Interviewer: The target is ferrous iron transporter A from Legionella: MQISELKQGDKVRLVSFGATDMQYRRRLLSLGITCGVEFSVVRMAPLGCPVQIEVRGTFLTLRKDEASQLVLEHL

The starting binder is a nanobody: EVQLVESGGGLVQPGGSLRLSCAASGFTSSISVLGWFRQAPGQEREFVALILRNNDFTDYSDSARGRFTISRDNAKNTVYLQMNSLKPEDTGVYFCAADGWVPIDWDRYWSYWGQGTQVTVSS

Structure prediction before any mutation:
């Protein structure tokens, strides 16, 4: 599944980066966001972007135009 | 609201050093990330460095890495940019920025901005 299919309160795992831009991927990796990591959707804007997540105590904003290629699965 | 006020800019010779400060006030407990941007005349504003409030994660632009160091003093709600080995291309207005959420596209989207402090590197 993709970021656009998430809703507030979802708990998900990152399966793969897919075709995600290399710089964007590198930034995620530097924050410890690797394949297999689990995170929670804390808040979503009404149009489904941005998506605000919590992972290991860090609060992040994901936007569709950079994060749309991330492959996720529900927990 | 968060207000950001930069200071420490000035004129310095190539090879010199400056330390910029950014004092945050208002709802500072909502801040998760602080950073520095710069804008040279005729150029777009560009990312320089960031630091997370609650851990030791930092990141730098390629032009800053190895020469600049970002640090913070959470008790003073202040972030610093130590700039060493300054070059003429470092000339510009330096802006402090902050956000309540770490924007992974941190070279573009930040919620709060200061007014800027001028840094001029010339002989």

Where do they meet?

Designer: The target offers a helix bearing Tyr24, Arg27, Leu28 and Leu31, and a strand from Phe59 to Leu62, followed by Arg63 and Glu66. The nanobody's CDR3 loop pairs with that strand and reaches the helix. Numbering is sequential along each chain, not by an antibody scheme. All structures and binding effects here are computed, not measured.

Interviewer: What does leucine in place of the binder's Val102 do?

Designer: Predicted binding is weaker. In CDR3, Val102 makes backbone hydrogen bonds with target Phe59 and Thr61 and rests against Leu60. Leucine gives no reliable pose; perhaps valine's branching next to the backbone better suits strand pairing.

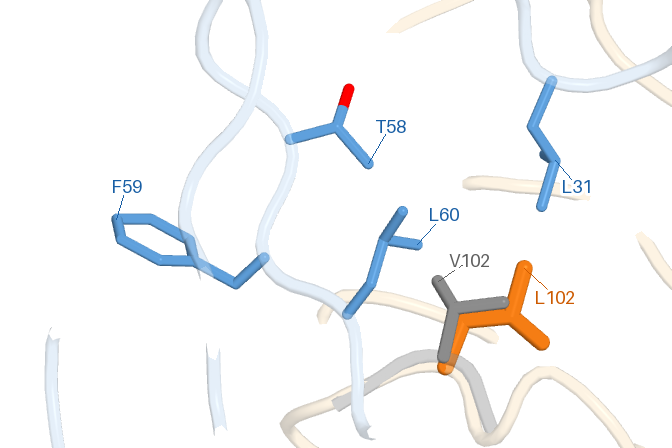
Leucine in place of Val102, with the old side chain gray, the new orange, and target residues, including Phe59 and Leu60, blue. In every panel, a dashed line is a polar contact in that particular model; only those that persist from model to model count as bonds in the text.

Interviewer: And phenylalanine in place of neighboring Trp101?

Designer: The predicted effect is positive, making this design the current lead. Both rings contact target Gln52, Phe59 and Leu60, but phenylalanine trades Val42 for Thr61. The smaller ring may settle more easily against the strands.

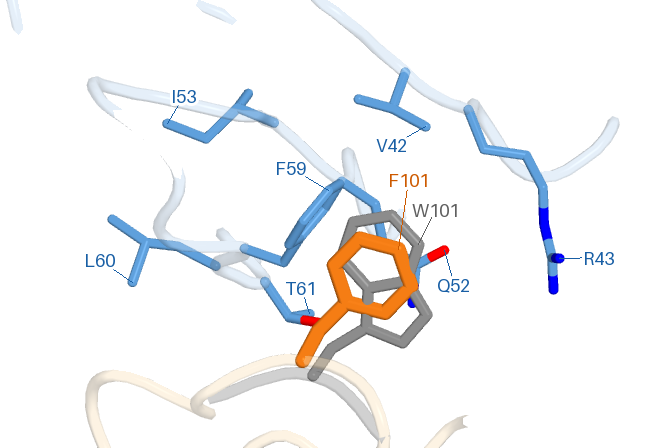
Phenylalanine in place of Trp101, with target Val42, Gln52 and Phe59 to Thr61.

Interviewer: What about glycine in place of Ser32, phenylalanine in place of Ile104 and arginine in place of Tyr109?

Designer: Predicted binding is much weaker, with no dependable pose. In the current lead, CDR1's Ser32 grazes target Phe59, while CDR3's Ile104 nestles among target Tyr24, Arg27, Leu28 and Leu60, and Tyr109 meets target Arg63. Crowding at 104 or charge repulsion at 109 is plausible, but neither is isolated.

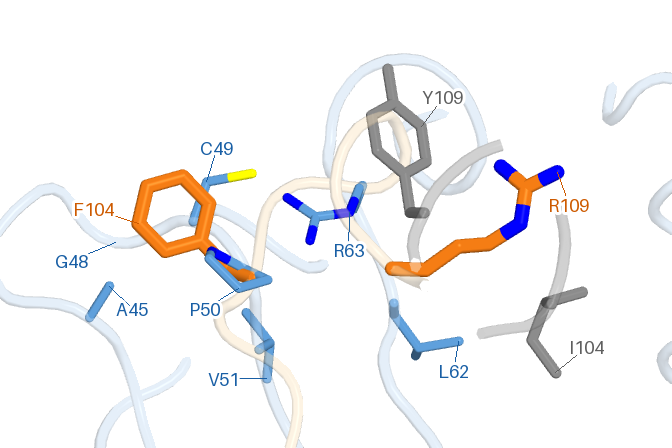
Phenylalanine at 104 and arginine at 109, overlaid on the earlier pose, with target residues including Leu62 and Arg63.

Interviewer: Proline in place of Val102?

Designer: It is predicted to be severely damaging, and no convincing complex emerges. Proline lacks a backbone amide hydrogen, so it probably cannot reproduce valine's pairing with target Phe59 and Thr61.

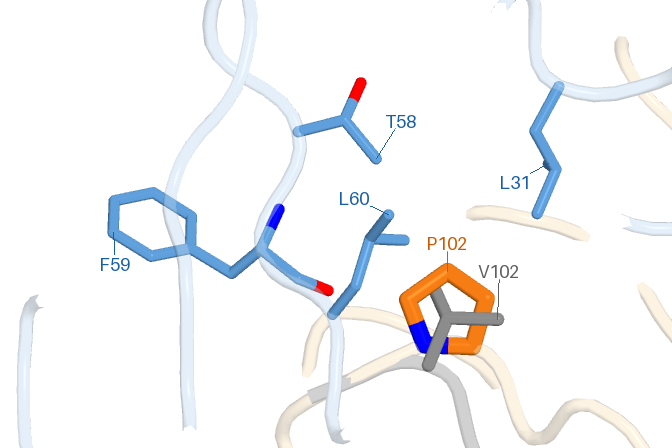
Proline in place of Val102, overlaid on the earlier pose, with target Phe59 and Leu60.

Interviewer: How about leucine in place of Pro103?

Designer: The predicted effect is strongly negative. Pro103 only brushes target Thr61, so contacts hardly explain why the pose becomes uncertain. Its rigid ring may hold CDR3 in shape.

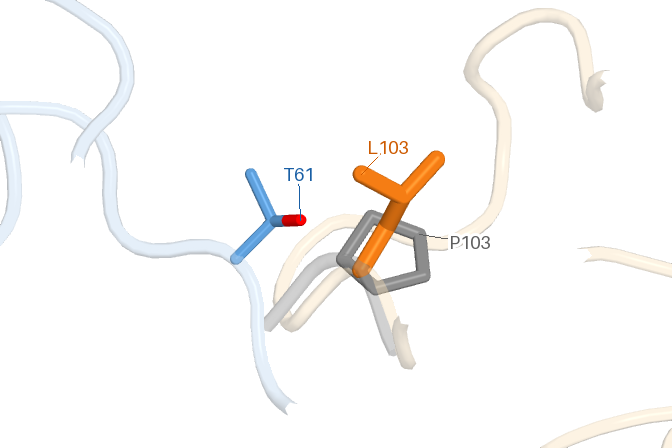
Leucine in place of Pro103, with target Thr61.

Interviewer: Valine in place of Tyr109?

Designer: That is predicted to weaken binding. Tyrosine lies against target Arg63, whereas valine, presumably too short, finds no lasting contact.

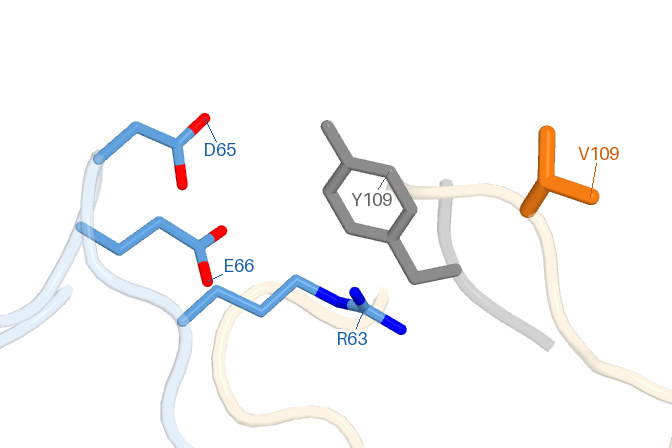
Valine in place of Tyr109, with target Arg63, Asp65 and Glu66.

Interviewer: And leucine in place of Trp106, also in CDR3?

Designer: Predicted binding is far weaker. Tryptophan leans on target Arg27, and the leucine design cannot be placed reliably. A broad aromatic face suits arginine's flat, charged group, which may be why hydrophobicity alone falls short.

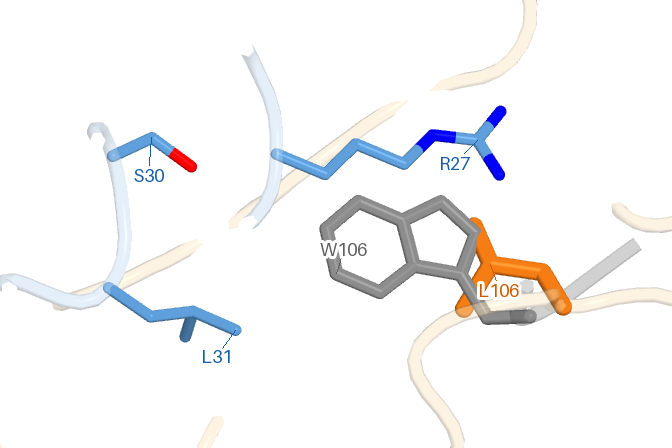
Leucine in place of Trp106, with target Arg27, Ser30 and Leu31.

Interviewer: Take threonine in place of Val102, tyrosine in place of Ile104 and arginine in place of Asp105.

Designer: Together they are predicted to weaken binding greatly. Arginine could relieve the like-charge pairing of Asp105 with target Glu66, but no trustworthy pose shows it. The other mutations put hydroxyls where hydrocarbon met target Leu60, a possible cost, though the effects cannot be separated.

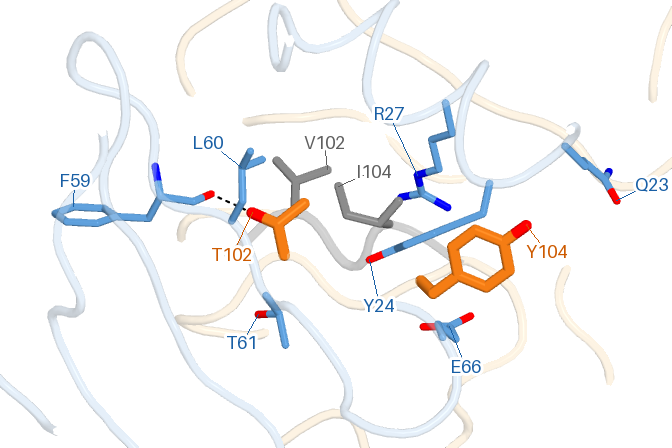
Threonine at 102 and tyrosine at 104, with target Tyr24, Arg27 and Leu60.

Interviewer: What happens with alanine in place of Phe101?

Designer: The predicted effect is negative. Alanine still touches target Gln52, Phe59 and Leu60 but loses Thr61. Binder Ile104 gains a backbone hydrogen bond to that threonine, apparently too little to offset the missing ring.

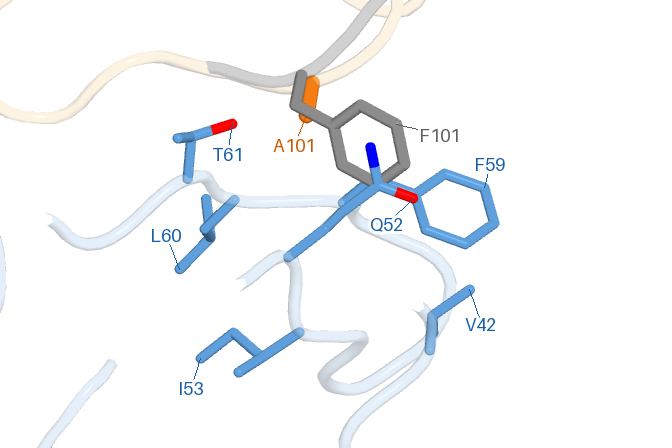
Alanine in place of Phe101, with target Gln52 and Phe59 to Thr61.

Interviewer: Lysine in place of Phe101, isoleucine in place of Val102 and valine in place of Ile104?

Designer: This design is predicted to be highly damaging to binding, and its placement is unresolved. All three original residues touch target Leu60. A charge on that largely hydrophobic patch could be costly, but lysine cannot be blamed alone.

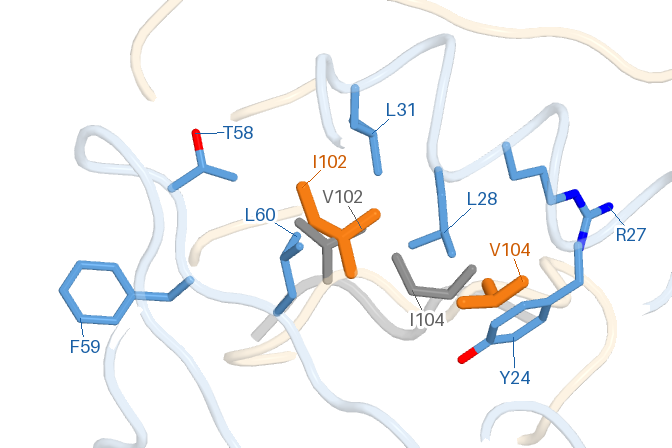
Isoleucine at 102 and valine at 104, overlaid on the earlier pose, with target Tyr24, Phe59 and Leu60.

Interviewer: Suppose those same mutations at 102 and 104 come with serine in place of Asp107.

Designer: Predicted binding is weaker than the current lead's. Ile102 keeps the strand pairing, and Val104 loses target Arg27 while gaining Leu62 and a backbone bond to Thr61. Serine gives up Asp107's salt bridge to target Arg27, which may contribute.

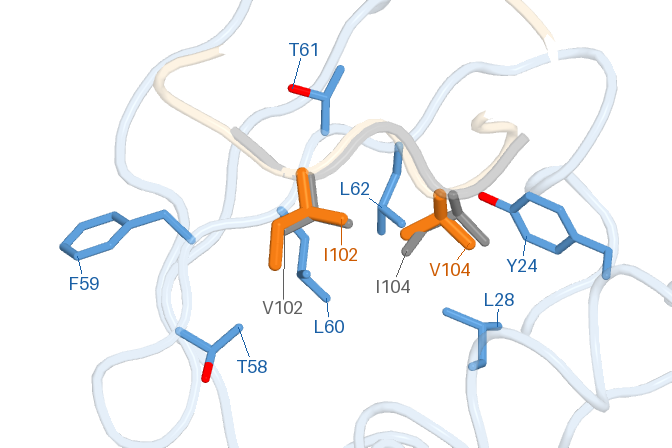
Isoleucine at 102 and valine at 104, with target Tyr24, Leu28 and Phe59 to Leu62.

Interviewer: What of tyrosine in place of Phe101, asparagine in place of Asp105 and tyrosine in place of Trp106?

Designer: The combination is predicted to be damaging. Asn105 replaces a like-charge contact with a hydrogen bond to target Glu66, and Tyr106 stays against target Arg27. However, Tyr101 lacks the contact with target Thr61, and binder Asp107 loses its salt bridge. Those losses may outweigh the gain.

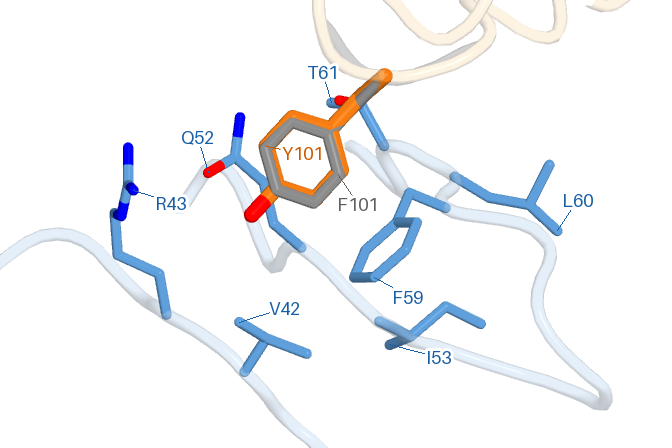
Tyrosine in place of Phe101, with target Gln52 and Phe59 to Thr61.

Interviewer: Leucine in place of Ile104?

Designer: Predicted binding is much weaker, without a credible pose. Isoleucine fits between the target's helix and Leu60, its backbone bonded to target Arg27. Leucine is the same size, so the position of the branch probably matters.

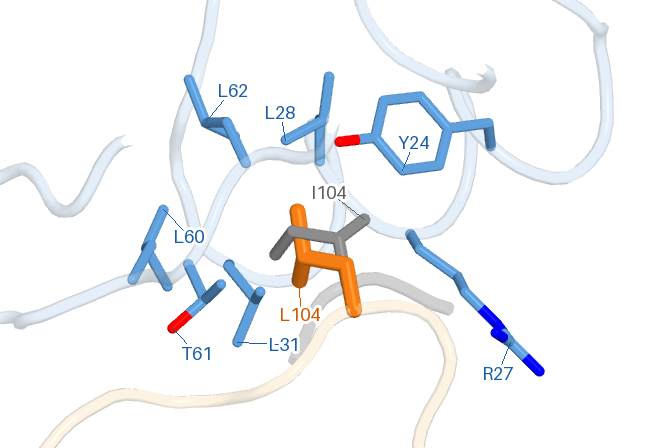
Leucine in place of Ile104, with target Tyr24, Arg27, Leu28 and Leu60.

Interviewer: And aspartate in place of Phe101, isoleucine in place of Val102 and tyrosine in place of Trp106?

Designer: The predicted effect is sharply negative, and the pose is uncertain. The ring against target Phe59 becomes a charge, the strand-pairing residue grows, and the ring against target Arg27 shrinks. Any of these could contribute.

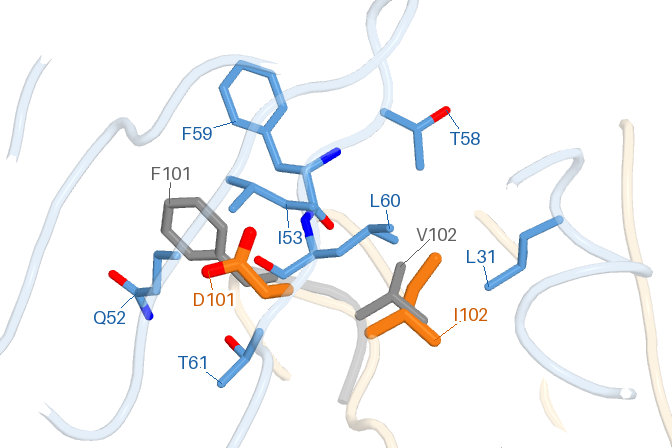
Aspartate at 101 and isoleucine at 102, overlaid on the earlier pose, with target Gln52, Phe59 and Leu60.

Interviewer: In CDR2, what about arginine in place of Asn55?

Designer: It is predicted to strengthen binding, and joins Phe101 in the current lead. Asparagine has no consistent contact, whereas arginine hydrogen-bonds to target Thr58 and the backbone of target Leu31. Its length seems to bring new partners within reach.

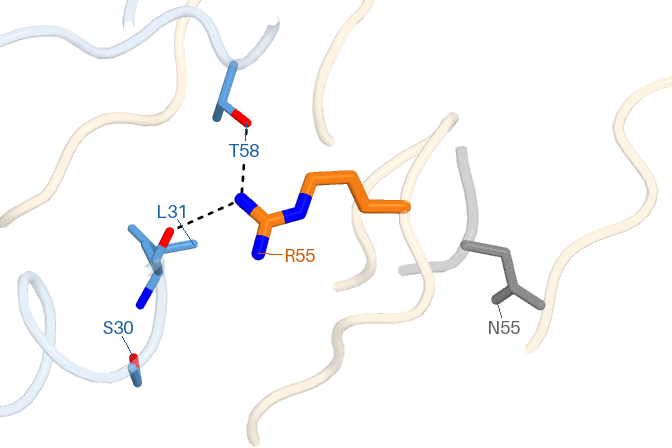
Arginine in place of Asn55, with target Ser30, Leu31 and Thr58.

Interviewer: Glutamine in place of Ser32?

Designer: Predicted binding is weaker. Glutamine sits against target Phe59, which serine only skims, so the contacts do not explain this result.

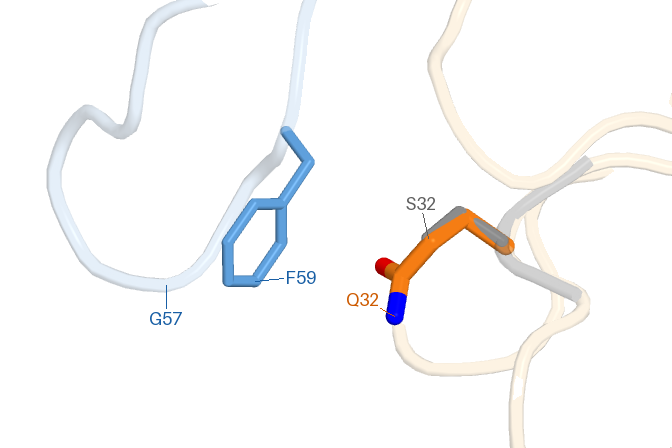
Glutamine in place of Ser32, with target Gly57 and Phe59.

Interviewer: And glutamine in place of Tyr109?

Designer: The predicted effect is negative. Like valine, glutamine loses the contact with target Arg63. Binder Arg108 now lies against that arginine, possibly adding repulsion.

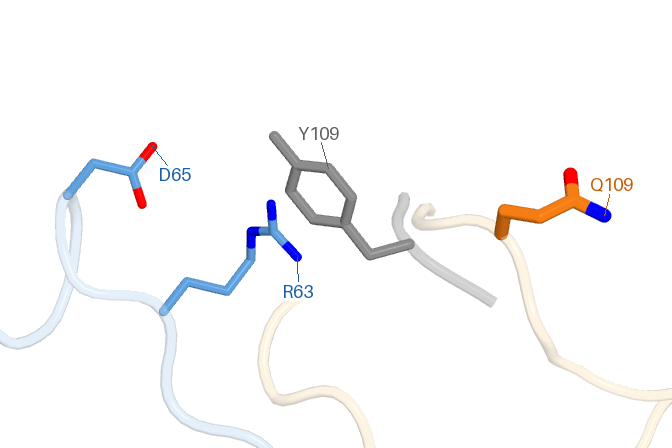
Glutamine in place of Tyr109, with target Arg63 and Asp65.

Interviewer: What about methionine in place of Leu34, proline in place of Gly100 and valine in place of Ile104?

Designer: The set is predicted to be advantageous and enters the current lead. Val104 keeps isoleucine's contacts, adding target Leu62 and a backbone bond to target Thr61, while binder Trp106 gains target Leu31. CDR1's position 34 still makes no regular contact. Pro100, like glycine, just grazes target Phe59, but might stiffen CDR3. No single mutation can take the credit.

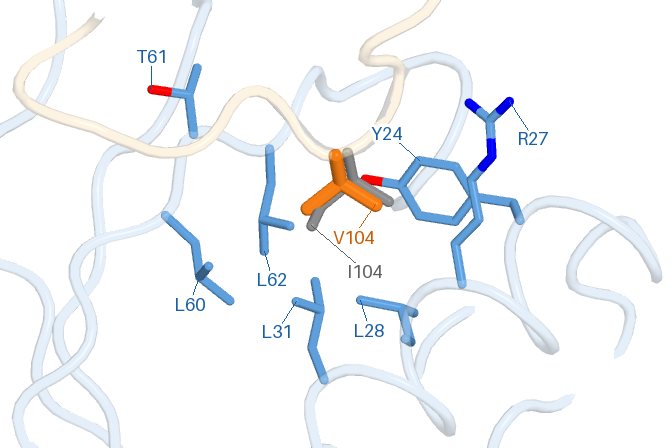
Valine in place of Ile104, with target Tyr24, Arg27, Leu28 and Leu60 to Leu62.

Interviewer: Which design is best overall?

Designer: That one, carrying Met34, Arg55, Pro100, Phe101 and Val104. Its predicted binding is far stronger than the starting nanobody's, with moderate confidence in the modelled interface. Its sequence is: EVQLVESGGGLVQPGGSLRLSCAASGFTSSISVMGWFRQAPGQEREFVALILRNRDFTDYSDSARGRFTISRDNAKNTVYLQMNSLKPEDTGVYFCAADPFVPVDWDRYWSYWGQGTQVTVSS

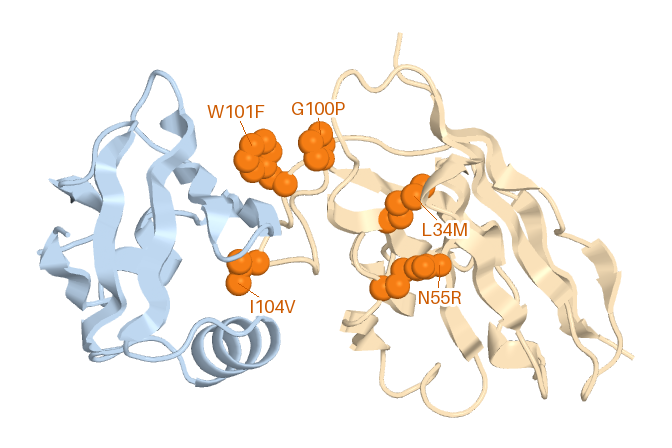
The final complex, with the target pale blue, the binder pale orange and side chains that differ from the start as orange spheres.

Interviewer: So what does this target want from a binder?

Designer: The predictions favor a CDR3 that pairs its backbone with target Phe59 and Thr61 and covers the hydrophobic surface around Leu60. On the binder, that means phenylalanine at 101, valine at 102, proline at 103, and valine or isoleucine at 104, with valine favored in the company of Met34 and Pro100.

Around that core, they favor Trp106 and a negative Asp107 against target Arg27, an aromatic Tyr109 against target Arg63, and a long hydrogen-bond donor, arginine, at binder position 55.

They argue against leucine at 102, 103, 104 or 106, proline at 102, glutamine at 32, and removing the rings at 101 or 109. Charges at 101 and aromatics at 104 also look unfavorable, although that evidence comes only from combined mutations.